# Side-chain swaps in a minibinder against a putative Se/S carrier protein

The target is the putative Se/S carrier protein-like domain-containing protein from Clostridiaceae.

Target sequence: MDKYIVITFESVNFAMQTESVLKGKELAHQIIPTPREITLSCGLSVKTAYENIDIIKELIEDKSIRTKKMYVFEGLGSNKTFKEM

Starting binder sequence: GPAEQEAQIRAIASELLATGLYTLKFKVEVEDGKDIFTMLLRDKNGDILEGIVNDDFEEFKREVQEFVEDKLAQ

Backbone model:
Amino acid sequence: MDKYIVITFESVNFAMQTESVLKGKELAHQIIPTPREITLSCGLSVKTAYENIDIIKELIEDKSIRTKKMYVFEGLGSNKTFKEM
Amino acid sequence: GPAEQEAQIRAIASELLATGLYTLKFKVEVEDGKDIFTMLLRDKNGDILEGIVNDDFEEFKREVQEFVEDKLAQ
């Protein structure tokens, strides 16, 4: 199943802080360039498994991480859909 | 061509767009010699709400139709 979350940020600093928090919780993730479909500028995003969605929501609610938007992606490459959460 | 393809996509989405809540962008890009079709749905603020990417136009139309039906059912 190719379903995952892409988290965007207002700054590289917030992206790196999020990576640090996810590492501390041993949650698998990737720093990726923000997909061009959802940005007009170069930026960093965090990709993580969809199964982590509730943990991510808790981290946002308790202000452990600061995010801009989250998207659920389904599919890969040139055959995919995505939507804002 | 792309103009005819866009007209088909906009016809599929016409009821959704008539709500006045969304705008739709359609684009065709060539990657490695094949067409890549993209639909982006934006809200009134210009924020991207959803998108569909596919390299087969008939599949793309079906995915857009399913998306529109699901959105209208909500």
């Amino acid at each position: 199943m190719d379903k995952y979350i892409v988290i965007t940020f207002e700054s590289v600093n917030f992206a790196m802080q999020t990576e640090s928090v996810l590492k501390g919780k041993e949650l698998a993730h990737q720093i990726i360039p923000t997909p061009r479909e959802i940005t007009l500028s170069c930026g960093l995003s965090v990709k993580t498994a969809y199964e982590n969605i509730d943990i991510i929501k808790e981290l946002i609610e308790d202000k452990s991480i600061r995010t801009k938007k989250m998207y659920v992606f389904e599919g890969l490459g040139s055959n995919k859909t995505f939507k804002e959460m | 061509g792309p103009a005819e393809q866009e007209a088909q996509i906009r016809a599929i989405a016409s009821e959704l767009l008539a709500t006045g809540l969304y705008t739709l962008k359609f684009k065709v890009e060539v990657e490695d010699g094949k067409d890549i079709f993209t639909m982006l749905l934006r809200d009134k603020n210009g924020d991207i709400l959803e998108g569909i990417v596919n390299d087969d136009f008939e599949e793309f139309k079906r995915e857009v139709q399913e998306f529109v039906e699901d959105k209208l059912a909500q």

All structures and binding changes here come from a computer model's assessment of predicted interfaces, and none is measured.

## Leu40 to Ile and Glu50 to Ile

What happens when isoleucine replaces both Leu40, in the binder's second strand, and Glu50, in its third?

Prediction: The modelled interaction gets much stronger, and this design becomes the reference, the basis for further swaps. Ile40 rests against the target's Phe82, as leucine did. Glu50 lay against target Lys83, whereas Ile50 only grazes it and Phe82. Binder Ile48 also gains contact with Phe82. Isoleucine's branched side chain may steady both strands, though neither swap can be credited alone.

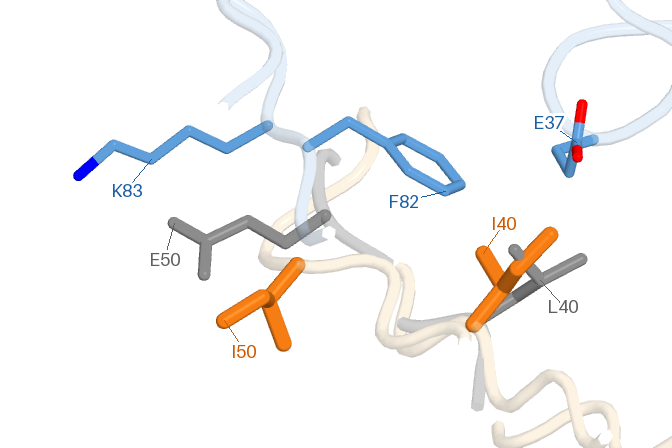
Leu40 to Ile and Glu50 to Ile near Glu37, Phe82 and Lys83, with old side chains gray, new ones orange and target residues blue. Throughout, dashed lines are the polar contacts of just the one model drawn; the description keeps to bonds found in a majority of the models.

## Gly51 to Val and Val53 to Ser

How does the third strand respond to valine in place of Gly51 and serine in place of Val53?

Prediction: Predicted affinity falls sharply. Both positions keep their backbone hydrogen bonds, but Ser53 loses valine's packing against the target's Ser78 and Lys80. Val51 now touches target Phe82 while binder Ile40 no longer does, suggesting that the added side chain gets in the way.

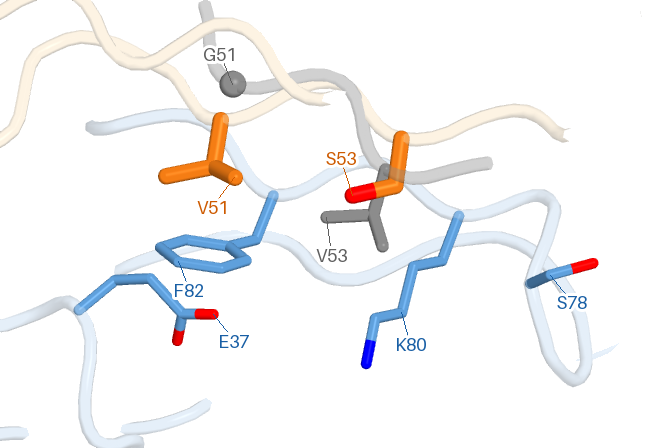
Val53 to Ser and Gly51 to Val, with target Glu37, Ser78, Lys80 and Phe82.

## Ile40 to Leu and Asp55 to Ser

What if Ile40 returns to leucine while the binder's loop residue Asp55 becomes serine?

Prediction: The design ranks far worse than the reference. Leu40 still meets the target's Phe82 and adds Glu37. Ser55 keeps the backbone hydrogen bond to target Ser78 but loses aspartate's additional bond and packing there. Either the reduced loop contact or the changed shape at position 40 could be responsible.

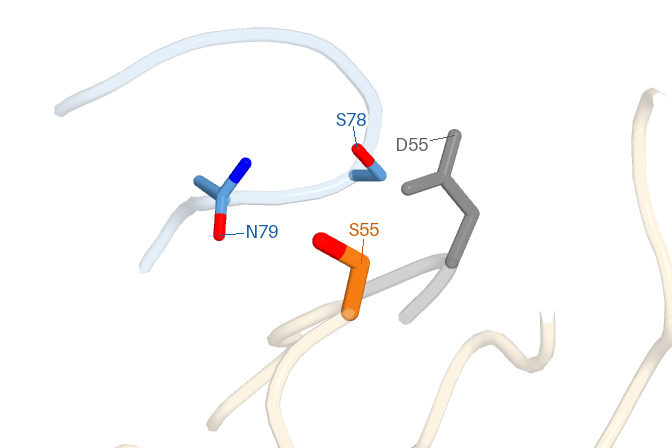
Asp55 to Ser beside target Ser78 and Asn79.

## Ile40 to Met and Arg42 to Ala

In the second strand, what comes of trading Ile40 for flexible methionine and Arg42 for small alanine?

Prediction: There is a predicted loss. Met40 lies against the target's Glu37 instead of Phe82, and Ala42 gives up arginine's faint contact with target Ile38. Leaving the aromatic ring plausibly costs some hydrophobic packing.

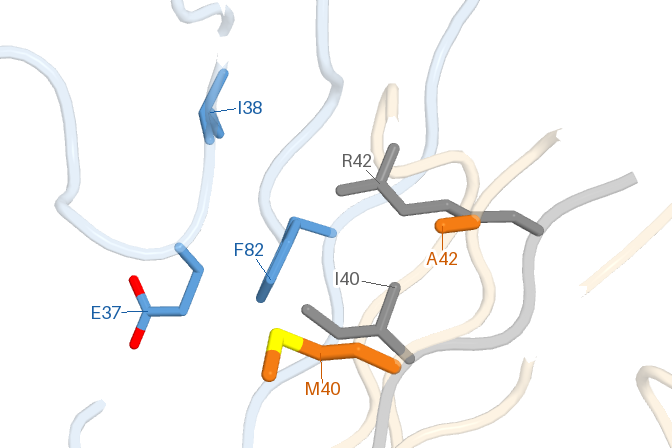
Ile40 to Met and Arg42 to Ala, with target Glu37, Ile38 and Phe82.

## Leu49 to Val and Asn54 to Gln

What follows from shortening Leu49 to valine and lengthening Asn54 to glutamine, at opposite ends of the third strand?

Prediction: The modelled interaction gets weaker. Position 49 only brushes the target either way. Gln54 leans on the target's Asn79 but loses asparagine's hydrogen bonds to it and to the Ser78 backbone. Binder Asp55 also loses its backbone bond to Ser78, so this end of the strand may be loosening.

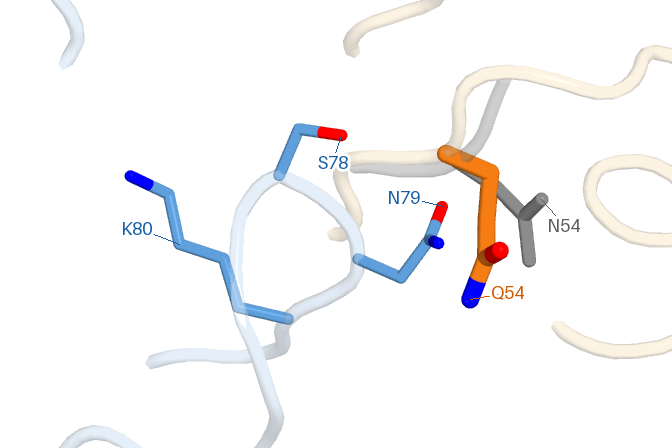
Asn54 to Gln near target Ser78, Asn79 and Lys80.

## Thr38 to Ile and Ile52 to Pro

How does the binder fare with isoleucine for Thr38 in its second strand and proline for Ile52 in its third?

Prediction: It ranks far worse, and the model cannot place it reliably. In the reference, Thr38 has no steady target contact and Ile52 only skims the target's Lys80, Thr81 and Phe82. Proline lacks a backbone amide hydrogen and suits strands poorly, so it may distort the strand that pairs with the target.

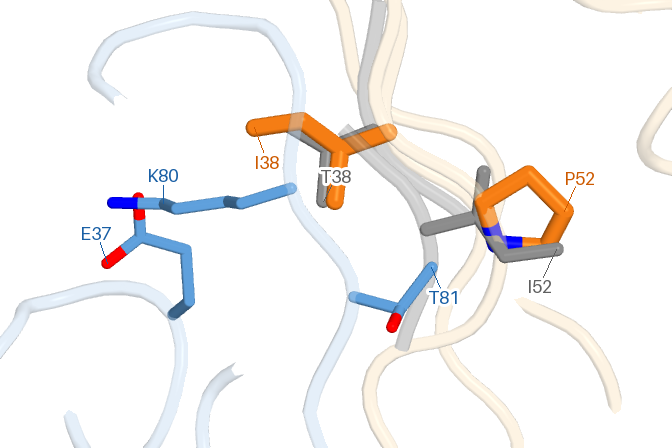
Ile52 to Pro and Thr38 to Ile laid onto the reference pose, with target Glu37, Lys80 and Thr81.

## Ile48 to Met and Leu49 to Ala

Where a loop enters the third strand, what is the effect of changing Ile48 to methionine and Leu49 to alanine?

Prediction: The predicted loss is large, and the binder's position becomes uncertain. The reference's Ile48 nestles against the target's Tyr71 and Phe82 and bonds through its backbone to Glu84, while Leu49 hardly reaches target Lys83. Methionine may be too flexible to hold this junction, though alanine could also weaken the strand.

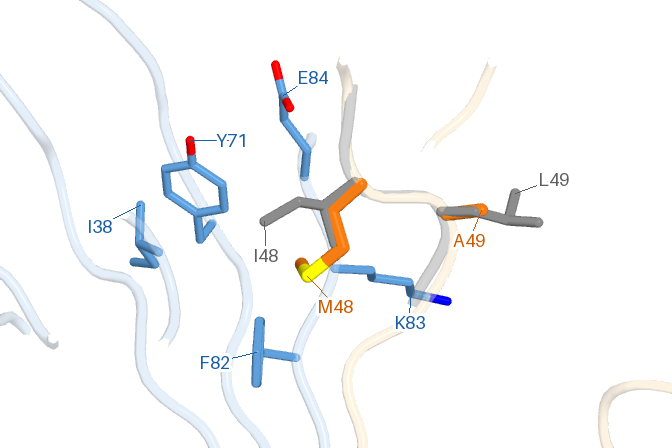
Ile48 to Met and Leu49 to Ala overlaid on the reference pose, near target Tyr71, Phe82, Lys83 and Glu84.

## Ile48 to Lys and Leu49 to Tyr

And if Ile48 becomes lysine while Leu49 becomes tyrosine?

Prediction: Predicted affinity is much lower than the reference's. No dependable arrangement emerges, so the new contacts are unknown. A charge probably suits the target's aromatic Tyr71 and Phe82 poorly, although the bulky new tyrosine may contribute.

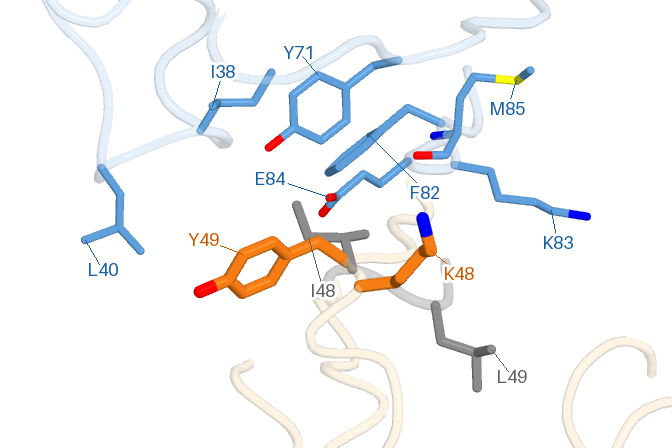
Ile48 to Lys and Leu49 to Tyr, with target residues including Tyr71, Phe82, Lys83 and Glu84.

## Asp47 to Lys and Leu49 to Val

What does reversing a loop charge, Asp47 to lysine, do alongside Leu49 to valine?

Prediction: Predicted affinity rises, and both swaps enter the reference. Asp47 formed a salt bridge with the target's Lys69 but also sat near its negative Glu84. Lys47 gives up the bridge and stays against Glu84, so relief of charge repulsion is a likely explanation. Val49, like leucine, only grazes target Lys83.

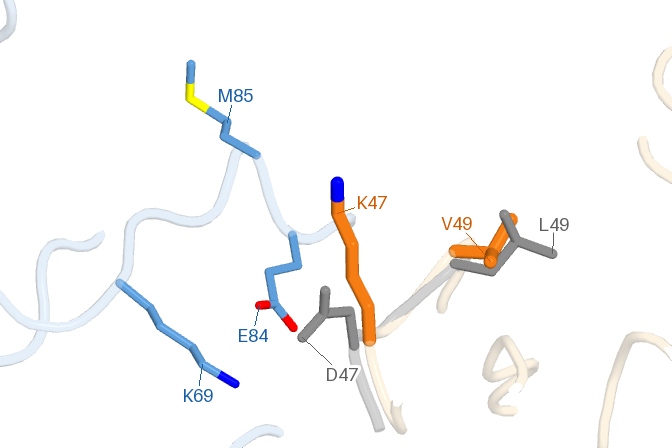
Asp47 to Lys and Leu49 to Val near target Lys69, Glu84 and Met85.

## Lys47 to Met and Asp55 to Pro

What happens when two loop charges go, Lys47 becoming methionine and Asp55 proline?

Prediction: This design ranks worse. Met47 still touches the target's Glu84, though without a complementary charge. Pro55 rests on target Asn79 and loses aspartate's hydrogen bonds and packing with Ser78. Both changes could contribute.

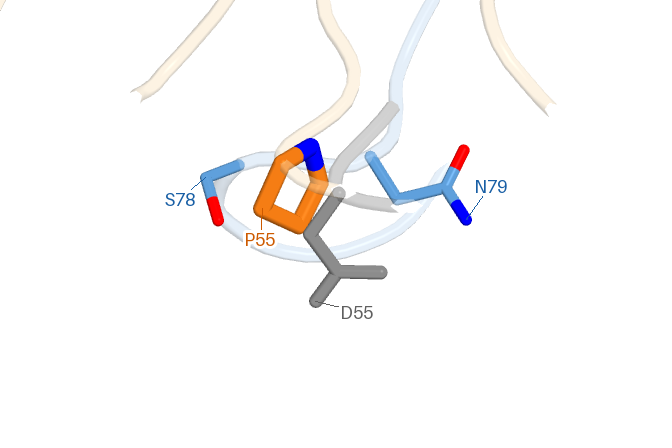
Asp55 to Pro beside target Ser78 and Asn79.

## Ile50 to Lys and Asn54 to Gln

How do lysine for Ile50 and glutamine for Asn54 affect the third strand?

Prediction: Predicted affinity is essentially unchanged, and the reference stays. Lys50 settles against the target's Thr81, which isoleucine only brushed. Gln54 exchanges a hydrogen bond with target Asn79 for packing, but this time keeps the backbone bond to Ser78. That may be why this pair is tolerated better than the earlier one containing Gln54.

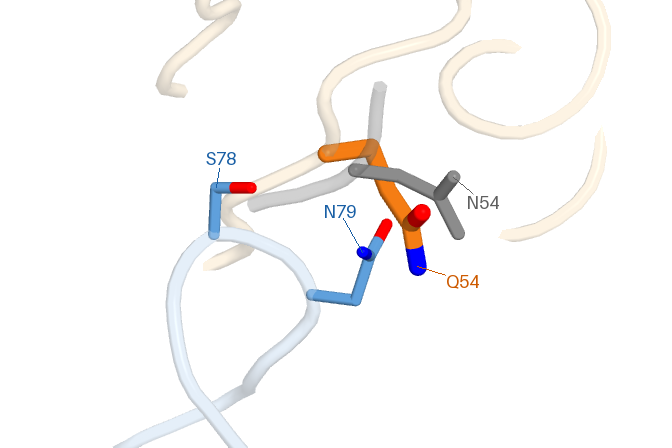
Asn54 to Gln with target Ser78 and Asn79.

## Ile40 to Tyr and Asn54 to Leu

What if the strands carry an aromatic tyrosine instead of Ile40 and a nonpolar leucine instead of Asn54?

Prediction: The modelled interaction gets far weaker. Tyr40 keeps contact with the target's Phe82 and adds a hydrogen bond to its Glu37 backbone. However, Leu54 merely touches target Asn79, and binder positions 54 and 55 both lose their hydrogen bonds to Ser78. The larger ring or those lost bonds may outweigh the new contact.

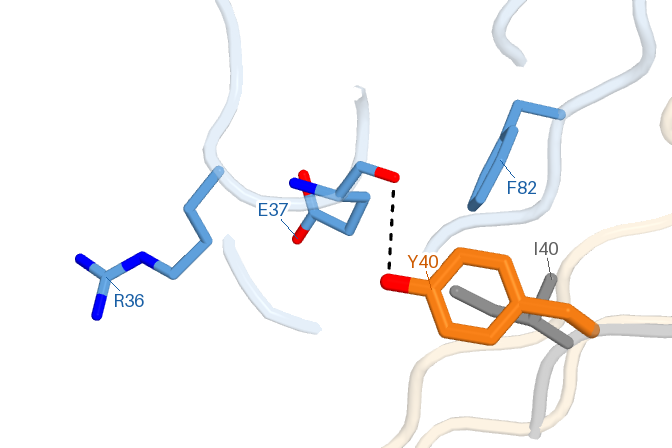
Ile40 to Tyr near target Arg36, Glu37 and Phe82.

## Asp55 to Tyr and Glu63 to Leu

What results from turning loop residue Asp55 into tyrosine and Glu63, in the binder's second helix, into leucine?

Prediction: A predicted gain makes this the new reference. Tyr55 loses aspartate's hydrogen bonds to the target's Ser78 but still lies against it, and its backbone bonds to Asn79. Binder Glu31 gains a salt bridge to target Arg36 and a hydrogen bond to Ser78, which may compensate. Position 63 has no steady target contact before or after, though an indirect effect is possible.

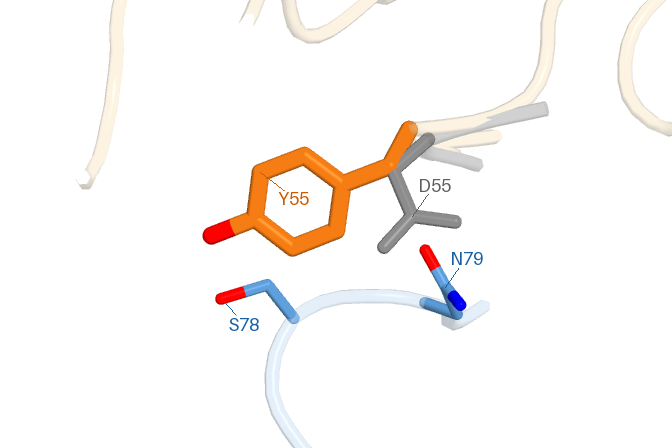
Asp55 to Tyr beside target Ser78 and Asn79.

## Ile50 to Leu and Gly51 to Trp

How does the third strand take leucine for Ile50 together with tryptophan for Gly51?

Prediction: Predicted affinity falls steeply, and the binder sits differently on the target. Leu50 loses isoleucine's light contacts. Trp51 meets the target's Pro33 and Arg36, and glycine's backbone bond with Phe82 is gone. The original arrangement probably has no room for so large a ring.

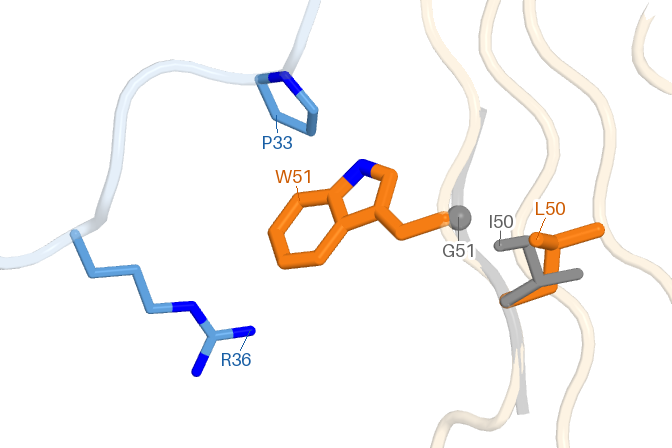
Gly51 to Trp and Ile50 to Leu near target Pro33 and Arg36, with the old binder laid onto the new pose.

## Ile48 to Val and Val53 to Ile

What happens when loop residue Ile48 shrinks to valine and strand residue Val53 grows to isoleucine?

Prediction: The design ranks about level with the reference, so neither swap is kept. Val48 preserves the backbone bonds to the target's Glu84 and touches Tyr71 as well as Phe82. Ile53 retains valine's contacts with target Glu37 and Lys80 and also reaches Phe82. Both sites appear to accept a similar branched, nonpolar residue.

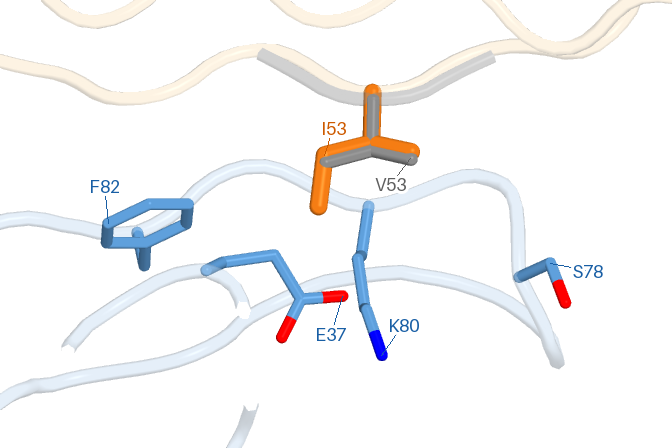
Val53 to Ile among target Glu37, Ser78, Lys80 and Phe82.

## Glu31 to Gln and Ile50 to Trp

What is the effect of neutral glutamine for Glu31, in the first strand, with tryptophan for Ile50 in the third?

Prediction: Predicted affinity is lower. Gln31 loses both the salt bridge to the target's Arg36 and the hydrogen bond to Ser78. Trp50 makes fuller contact with target Thr81 than isoleucine did, but apparently does not make up for the missing charge pair.

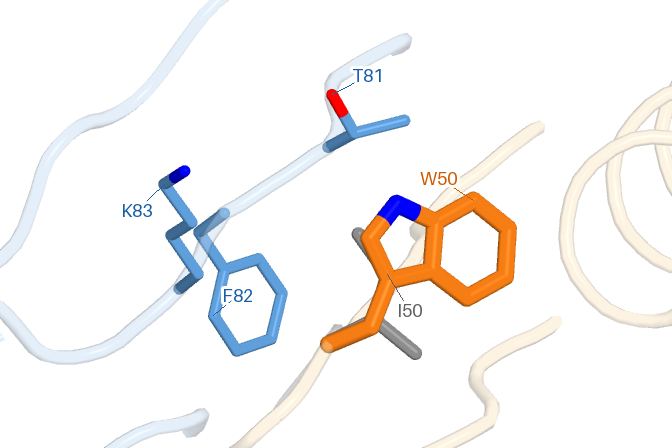
Ile50 to Trp near target Thr81, Phe82 and Lys83.

## Glu31 to Leu and Gly51 to Tyr

In those same strands, what if Glu31 becomes leucine and Gly51 tyrosine?

Prediction: The design ranks far worse, with no trustworthy placement on the target. Leucine cannot reproduce glutamate's salt bridge to target Arg36, and tyrosine probably crowds the spot where glycine pairs with target Phe82.

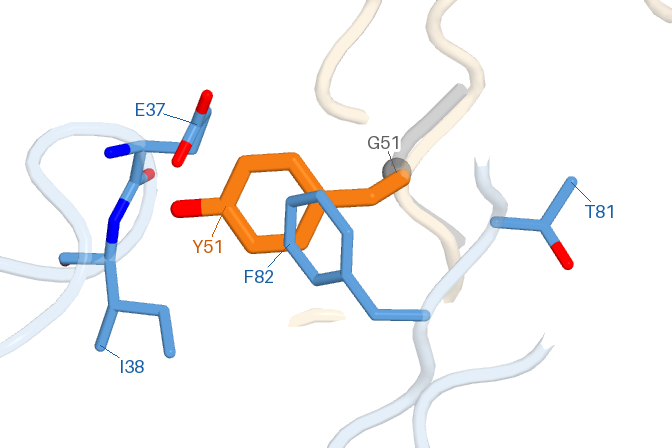
Gly51 to Tyr superimposed on the reference pose, with target Glu37, Ile38, Thr81 and Phe82.

## Lys47 to His and Ile48 to Gln

How does the loop before the third strand fare with histidine for Lys47 and glutamine for Ile48?

Prediction: A large predicted loss follows. His47 still touches the target's Glu84, and Gln48 keeps the backbone bonds there. However, Gln48 leaves target Phe82 and hydrogen-bonds to the Glu37 backbone, which seems a poor substitute for hydrophobic packing. Histidine also carries less positive charge than lysine.

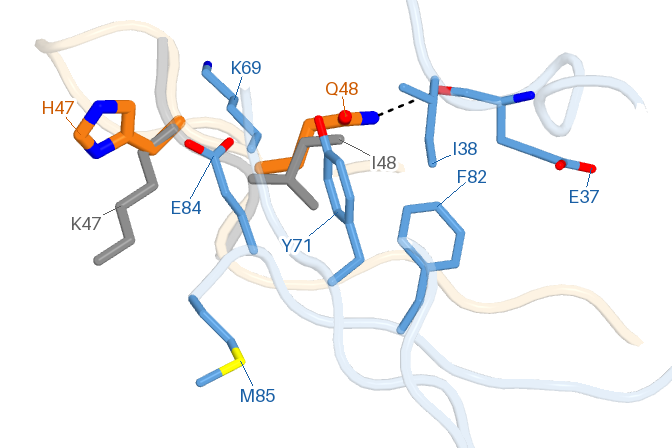
Ile48 to Gln and Lys47 to His, with target residues including Glu37, Tyr71, Phe82 and Glu84.

## What does this target want from a binder?

The best design overall ranks far better than the start. It carries Leu40 to Ile, Asp47 to Lys, Leu49 to Val, Glu50 to Ile, Asp55 to Tyr and Glu63 to Leu.

Final binder sequence: GPAEQEAQIRAIASELLATGLYTLKFKVEVEDGKDIFTMILRDKNGKIVIGIVNYDFEEFKRLVQEFVEDKLAQ

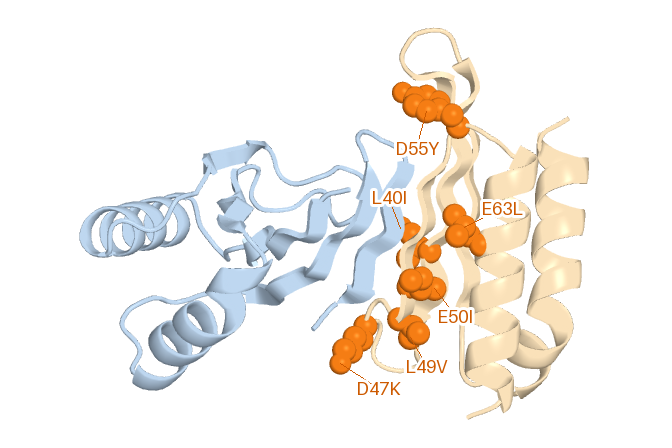
The whole final complex, with the target pale blue, the binder pale orange and side chains that differ from the start as orange spheres.

The predictions favor a binder that lays a strand alongside the target's own. In the confidently modelled final interface, binder positions 48, 51 and 53 form backbone hydrogen bonds with target Glu84, Phe82 and Lys80, respectively. Glycine is preferred at 51, surrounded by branched, nonpolar side chains: isoleucine at 40, and isoleucine or valine at 48 and 53.

Around that core, the model favors acidic binder residues at 29 and 31 facing target Arg36, and lysine at 47 near target Glu84. Binder Asn54 and Tyr55 cover the target's Asn79 and Ser78, while positions 49 and 50 make little direct contact.

The predictions argue against side chains at 51, proline within the pairing strand, polar or flexible residues at 48, serine at 53 and loss of the charge at 31. Because every design pairs its swaps, each of these preferences remains an inference.